A helical minibinder against the adenoviral E1B small T-antigen

The target was the E1B protein, small T-antigen, of Human mastadenovirus E, a viral relative of Bcl-2 that suppresses cell death.

Target sequence: MEIWTVLEDFHKTRQLLENASNGVSYLWRFCFGGDLAKLVYRAKQDYREQFEDILRECPGLFDALNLGHQSHFNQRISRALDFTTPGRTTAAVAFFAFIFDKWSQETHFSRDYQLDFLAVALWRTWKCQRLNAISGYLPVQPLDTLRILSLQQQEDQEENPRAGLDPPAEE

Starting binder, 68 residues: QKSLEEEAESIRKDNKKQFAAGKAALEAIRESSGGSSSDVSELVFQLRLALLQFLAAPMIDILLKMIQ

The predicted pose of the binder on its target:
């Protein structure tokens, strides 16, 4: 089943997130999780160090989550994610599963509340980006943001490349 | 017949170097902007998320082909 098709349904989104989490045993994931959840789990494990590094740049994230500040989480995490390809979408879901694993270690909230919170955030963000794509509205991509910041710093640029730089696109 | 698993693993190995280089480059940008600007720090964080997805997606795309 395609990951975008899963994200269209809230309950399937929640189940994918739960089945990719550390709270589901290997046996359960193997028997009932499905191939997509196994792949999300693998991506979560393969990029664990990078996910941890990114969360270190968010020192107040879990404090905000523990206060129930959903808009802060959505503005900082959910809306920054890219869902334009299946691979990028899968990486985003893996990051949410990683956040769930870490949050569950640092909170008094129930597991069901945490899954509902994260699944709603993920599901709504996907639906919002899908609606923007259908209407022809293209949200600013993170690389476009860098280009905009570059332009703001061009006050005395000596040799401004007329062709934009295309950093690590081919690695 | 080359294994898709081997191709995905090769990309994952290269990702570690690329993540380290990208992290260093983005930290240098933060430092050159005074280091305490909340706007620059937020941009750097967003760019780290974008870098992660950009570098991880090709490996994951190969794995997605394997489960079809």
């Amino acid at each position: 089943m395609e990951i975008w098709t899963v994200l269209e349904d809230f309950h399937k989104t929640r189940q994918l997130l739960e089945n990719a989490s550390n709270g589901v045993s290997y046996l359960w994931r193997f028997c009932f999780g499905g191939d997509l959840a196994k792949l999300v789990y693998r991506a979560k494990q393969d990029y664990r160090e990078q996910f941890e590094d990114i969360l270190r740049e968010c020192p107040g994230l879990f404090d905000a989550l523990n206060l129930g500040h959903q808009s802060h989480f959505n503005q900082r995490i959910s809306r920054a994610l890219d869902f334009t390809t299946p691979g990028r979408t899968t990486a985003a879901v893996a990051f949410f599963a990683f956040i769930f694993d870490k949050w569950s270690q640092e909170t008094h909230f129930s597991r069901d509340y945490q899954l509902d919170f994260l699944a709603v955030a993920l599901w709504r963000t996907w639906k919002c980006q899908r609606l923007n794509a259908i209407s022809g509205y293209l949200p600013v991509q993170p690389l476009d943001t860098l280009r905009i910041l570059s332009l703001q710093q061009q006050e005395d640029q000596e040799e401004n490349p007329r062709a934009g730089l295309d950093p690590p696109a081919e690695e | 017949q080359k294994s898709l698993e081997e191709e995905a693993e090769s990309i994952r190995k290269d990702n570690k170097k690329q993540f380290a280089a990208g992290k260093a480059a983005l930290e240098a940008i933060r430092e050159s902007s005074g280091g305490s600007s909340s706007d620059v720090s937020e941009l750097v964080f967003q760019l780290r998320l974008a870098l992660l997805q950009f570098l991880a997606a090709p490996m994951i795309d190969i794995l997605l082909k394997m489960i079809q």

The site was largely helical. Target residues L39, A43, Y47, F51, I54, I77, A80 and F95 offered nonpolar surface, bordered by acidic D46, D53 and E57 and basic R42, R76 and R88. The binder laid its second helix along this surface, while its first supplied mostly polar contacts. All structures were computed, and every outcome reflects a prediction rather than a measured affinity. Each variant was made from the best design so far, called the template, and compared with it.

The first variant, F54I with I60M, was predicted to leave binding essentially unchanged. Binder position 54 only grazed the target with either side chain. At position 60, methionine kept the isoleucine's contacts with target A43, G87 and T90 but missed A91. The starting design remained the template.

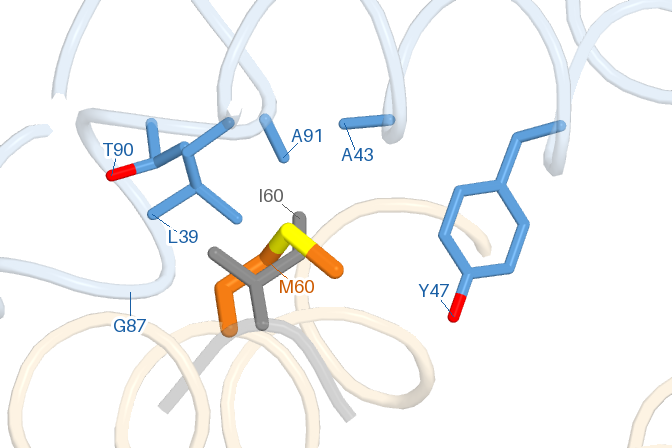
I60M, with the old side chain in gray, the new one in orange, and target residues including A43, G87, T90 and A91 in blue. Each close-up shows one of several predicted models, with close polar atoms joined by dashes; some don't hold up in repeat predictions, and the text doesn't count them.

I60L was predicted to boost binding and was carried forward. Leucine met the same target residues as isoleucine, so its different branching may simply have fitted these small residues better. Elsewhere, binder V44, R48 and L52 gained packing, while binder N15 lost its hydrogen bond to target Y47.

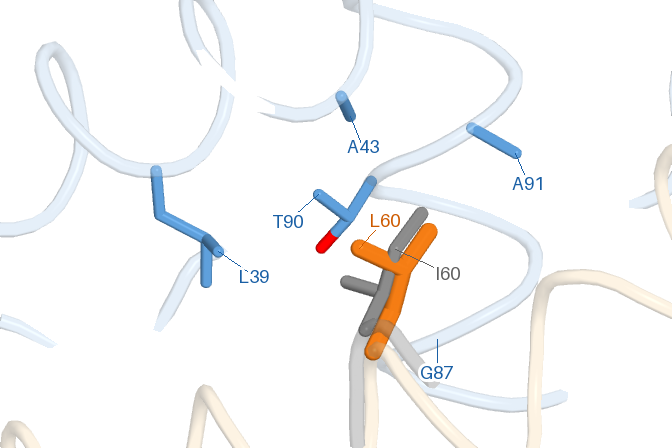
I60L among target L39, A43, G87, T90 and A91.

Together, R12K and P58K boosted predicted binding, and both entered the template. In the first helix, lysine 12 kept the salt bridge to target D46 and added packing against it. Binder E5 and E9 paired with target R42, and the N15 hydrogen bond returned. Position 58 made no lasting contact before or after, though removing a proline may have steadied the second helix. Neither mutation could be credited alone.

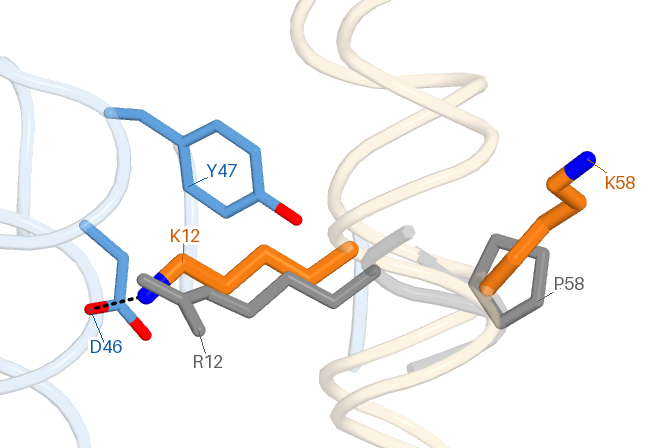
R12K and P58K, with target D46 and Y47.

L49K was predicted to diminish binding greatly. The leucine had rested in a hydrophobic pocket formed by target I54, A80, L81 and F95, and the variant could not be placed reliably on the target. The likely cause was the cost of burying a charge among nonpolar groups.

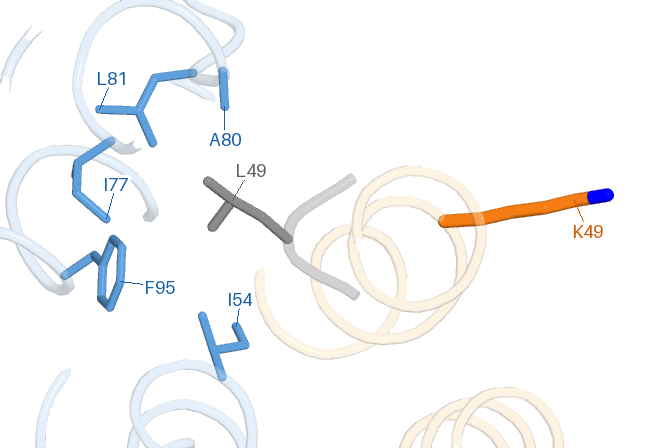
L49K laid onto the template's pose, with target I54, I77, A80, L81 and F95.

Combining E5K, E27Q, R30M and F45Q sharply diminished predicted binding and left no trustworthy model of the complex. Binder E5 and R30 had formed salt bridges with target R42 and E57, respectively, and binder E27 had lain near the like-charged E57. F45 had covered target I54, E57, C58, R76 and I77. Losing this aromatic packing was a plausible cause, but could not be separated from the charge changes.

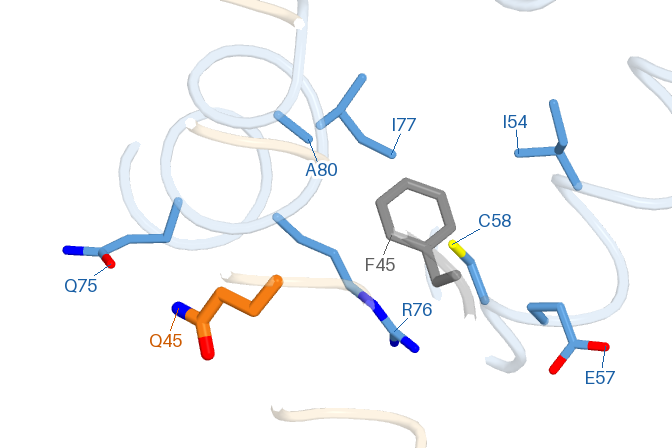
F45Q laid onto the template's pose, with target residues including I54, C58, R76 and I77.

M59F was predicted to diminish binding. Both side chains lay against target Y47 from the second helix, so the contacts did not explain the loss. A rigid ring may have adapted less easily than the flexible methionine.

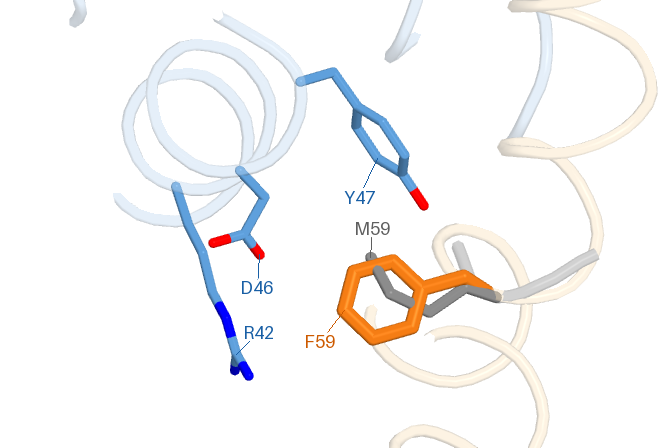
M59F near target R42, D46 and Y47, with the template laid onto the new pose.

With A57R, predicted binding was greatly diminished. The alanine had nestled against target G87 and R88, whereas arginine found no stable partner. The binder shifted, losing packing against target L36, L39 and E57. The helix probably approached the target too closely here to admit a long side chain, particularly a positive one beside R88.

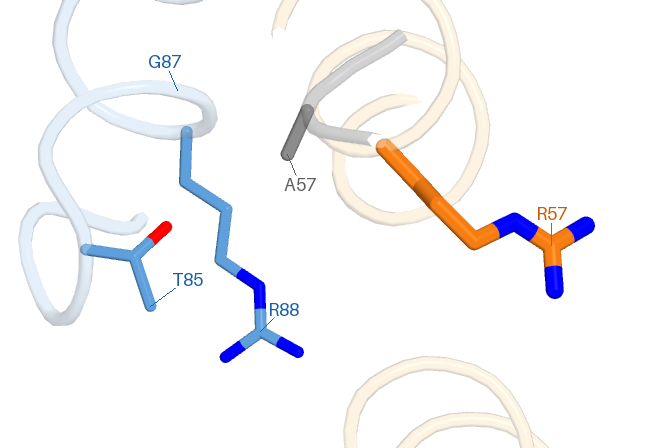
A57R beside target T85, G87 and R88.

The mutation K12T diminished predicted binding. Threonine touched target Y47 but gave up the lysine's packing and salt bridge with D46. Binder E9 also lost its pairing with target R42, and binder L49 its contact with target A80. A long, basic side chain appeared to suit this acidic edge better than a short, neutral one.

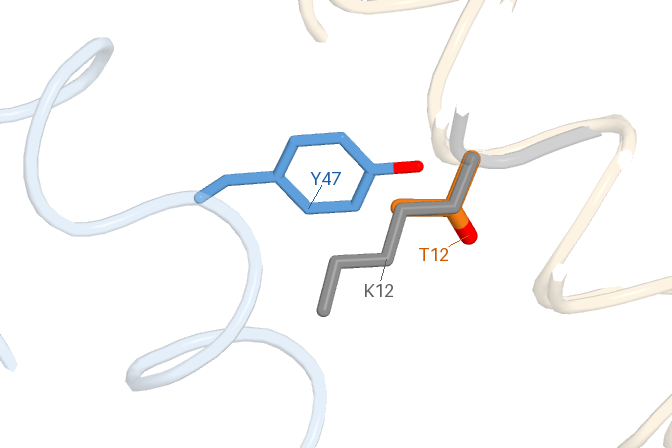
K12T beside target Y47, with the template laid onto the new pose.

A variant carrying E9D, K23R, R30K and E42M was predicted to bind about as well as the template and was not retained. The three charge-conserving mutations preserved salt bridges to target R42, D53 and E57, although R23 also lay near the positive target R56. Methionine 42 gave up the bridge to target R76, and the pose shifted. These peripheral contacts seemed to tolerate some rearrangement.

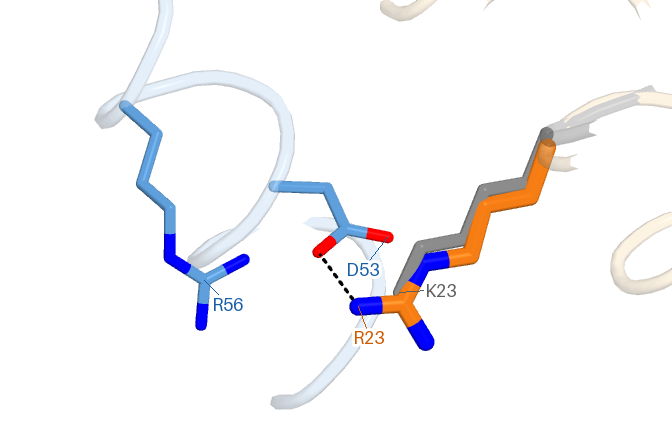
K23R near target D53 and R56, with the template laid onto the new pose.

Q46R, R48L, Q53S and A57G, all in the second helix, were jointly predicted to boost binding, and this variant became the template. The mutated residues' own contacts did not explain the gain. R46 approached the like-charged target R79, L48 lost the salt bridge to target E57, S53 lost hydrogen bonds to the backbone of target D82 and R88, and G57 merely brushed the surface. However, binder F19, F45 and L60 gained packing against target D53, A80 and G87, respectively, while F45 left E57. Smaller side chains may have let the helices settle differently.

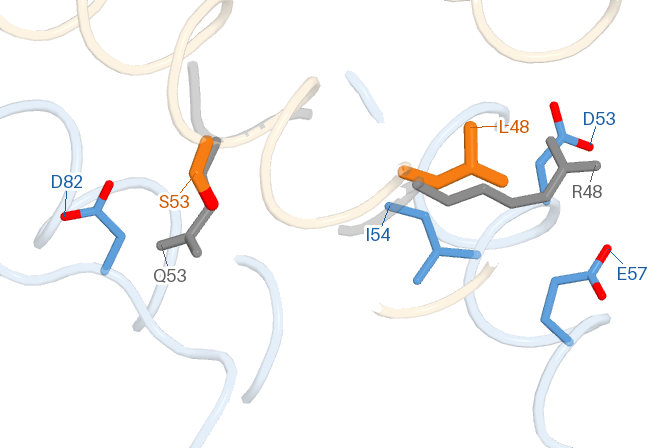
Q53S and R48L near target D53, I54, E57 and D82, with the previous template laid onto the new pose.

The set A8V, N15E, F45N and I67R was predicted to diminish binding severely. Position 8 stayed marginal, and glutamate 15 kept the hydrogen bond to target Y47. Asparagine 45 touched target E57 and C58 but lost the phenylalanine's reach to I54, I77 and A80. Near the binder's C terminus, arginine 67 gave up packing against target D35 and L36. Lost nonpolar contact at both ends of the interface was a likely cause, though no mutation was isolated.

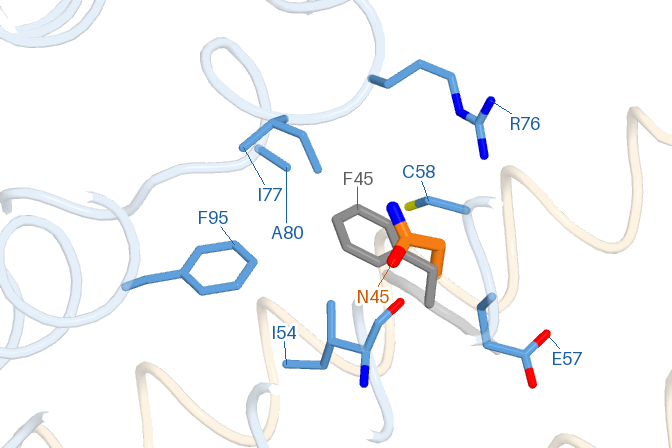
F45N among target residues including I54, E57, C58, I77 and A80.

F54K made no appreciable difference to predicted binding and was set aside. Lysine lay along target R88, which the phenylalanine had only skimmed. That an aromatic and a charged residue served alike suggested a position outside the core of the interface.

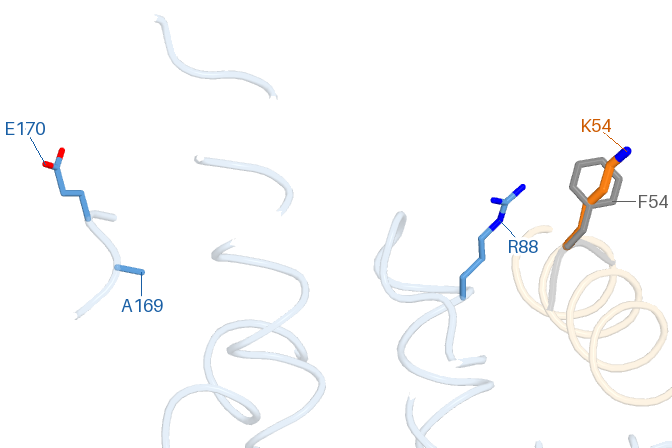
F54K with target R88, A169 and E170.

For I67L, predicted binding was about the same, and the template kept isoleucine. Leucine held the contact with target D35 but not L36, suggesting that this end of the helix tolerated a change in aliphatic shape.

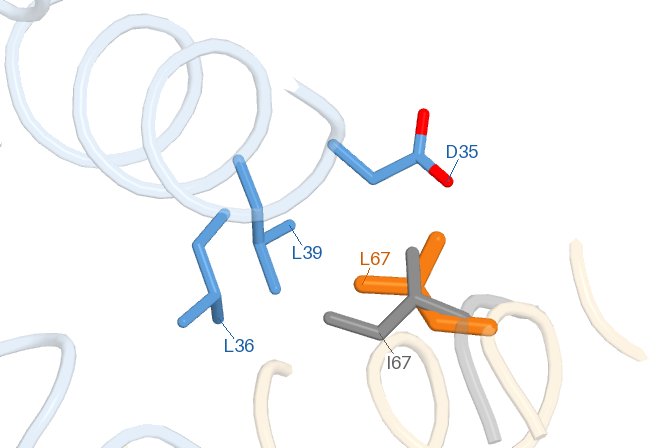
I67L beside target D35, L36 and L39.

A56M was predicted neither to boost nor to diminish binding appreciably, and was not adopted. Alanine had touched only target Y47, whereas methionine also reached A43, F51 and A91. There was evidently room for it, but the cost of ordering a flexible side chain may have offset the added packing.

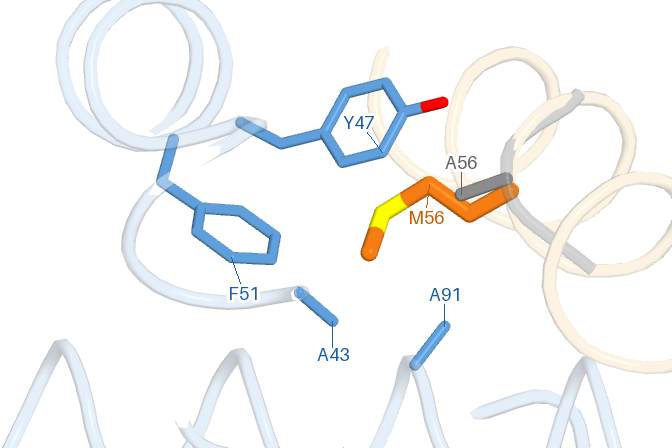
A56M among target A43, Y47, F51 and A91.

Introducing N15E, F19V, F54Y and D61H greatly diminished predicted binding. Glutamate 15 still bonded to target Y47, and position 54 remained peripheral. Valine 19, however, lost the phenylalanine's packing across target Q50, D53 and I54. Histidine 61 leaned on target P86, replacing the aspartate's hydrogen bonds to T85 and the backbone of G87. The binder moved, and its salt bridges to target R42 broke. The mutations at 19 and 61 were the likeliest causes, in unknown proportion.

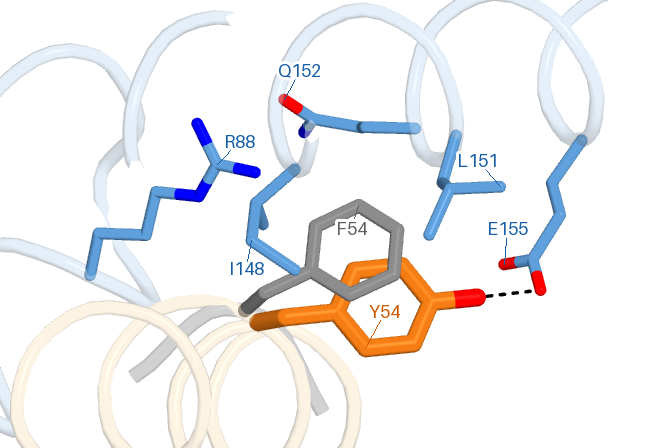
F54Y with target R88, I148, L151, Q152 and E155, and the template laid onto the new pose.

The pair L47A and L63R left predicted binding much as it was, so the template stood. Binder position 47 had no persistent contact in either form. Arginine 63 preserved the leucine's packing against target L39 and R42, and its new salt bridge to target D46 may have been balanced by repulsion from R42.

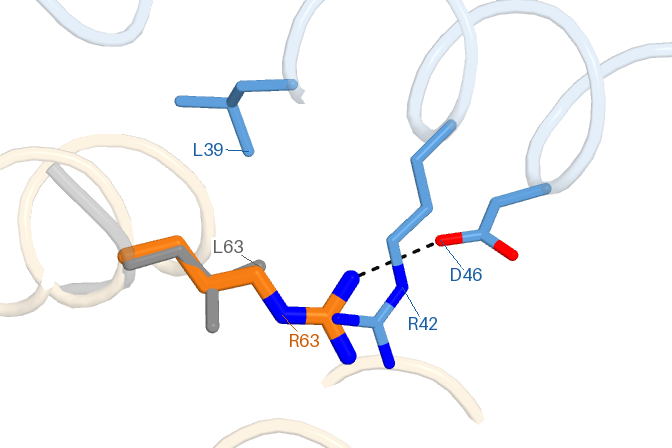
L63R with target L39, R42 and D46.

L52V with D61N was predicted to have little effect on binding and was not carried forward. Valine met target Y47, Q50, F51 and I54, just as leucine had. Asparagine kept the hydrogen bond to the backbone of target G87 while losing that to T85, suggesting that position 61 did not require a charge.

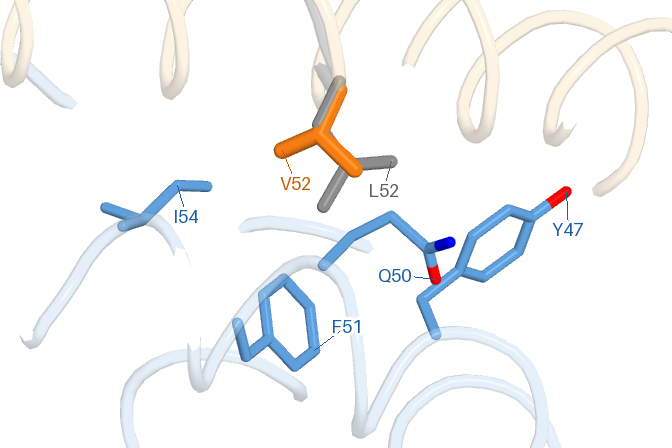
L52V among target Y47, Q50, F51 and I54, with the template laid onto the new pose.

With K12R, A28K, F54Y and G57A, predicted binding held level and the template was unchanged. Arginine 12 touched target D46 without a salt bridge, position 28 made no regular contact, and tyrosine 54 only grazed target R88. Alanine 57 restored packing against target G87 and R88, consistent with either small residue fitting there.

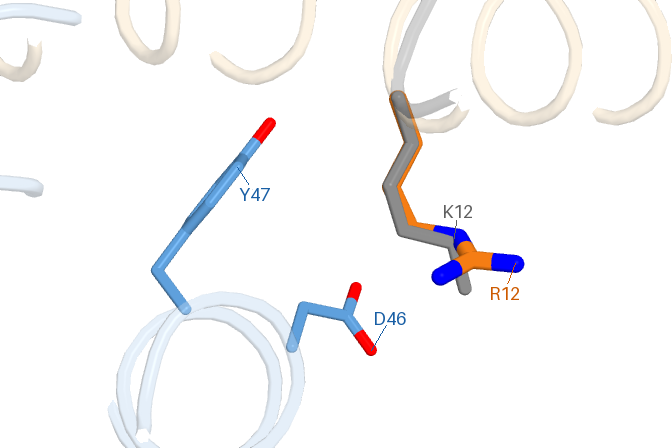
K12R near target D46 and Y47, with the template laid onto the new pose.

The best design was therefore the tenth variant, which carried R12K, Q46R, R48L, Q53S, A57G, P58K and I60L. Together these mutations were predicted to boost binding greatly over the start, and the interface was modelled with confidence.

Final binder: QKSLEEEAESIKKDNKKQFAAGKAALEAIRESSGGSSSDVSELVFRLLLALLSFLAGKMLDILLKMIQ

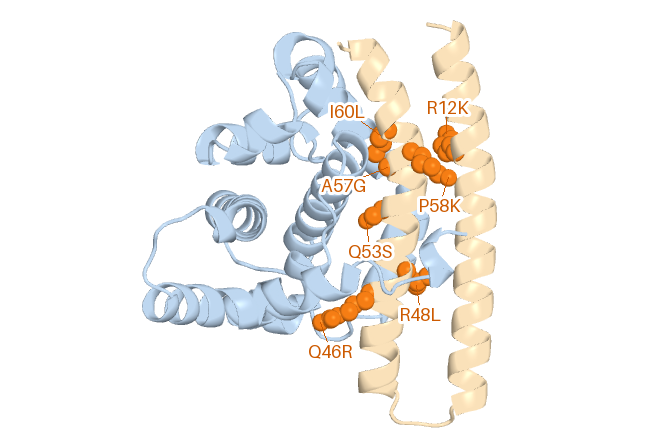
The final complex, with the target in pale blue, the binder in pale orange, and side chains that differ from the start as orange spheres.

Against this target, the predictions favored a hydrophobic stripe along the binder's second helix: F45 and L49 in the pocket around target I54 and A80, L52 and M59 against target Y47, leucine at 60 over target A43 and A91, and L64 and I67 toward target L39 and L36. They favored glycine or alanine at 57 and a long, basic residue at 12, facing target D46. Evidence from combined mutations also supported keeping F19, a hydrogen-bonding aspartate or asparagine at 61, and first-helix charges complementary to target R42, D53 and E57. Binder positions 47, 54, 56 and 63 were more permissive. The mutations to avoid were those placing a positive charge at 49, arginine at 57, phenylalanine at 59 or threonine at 12, and probably any polar replacement for F45.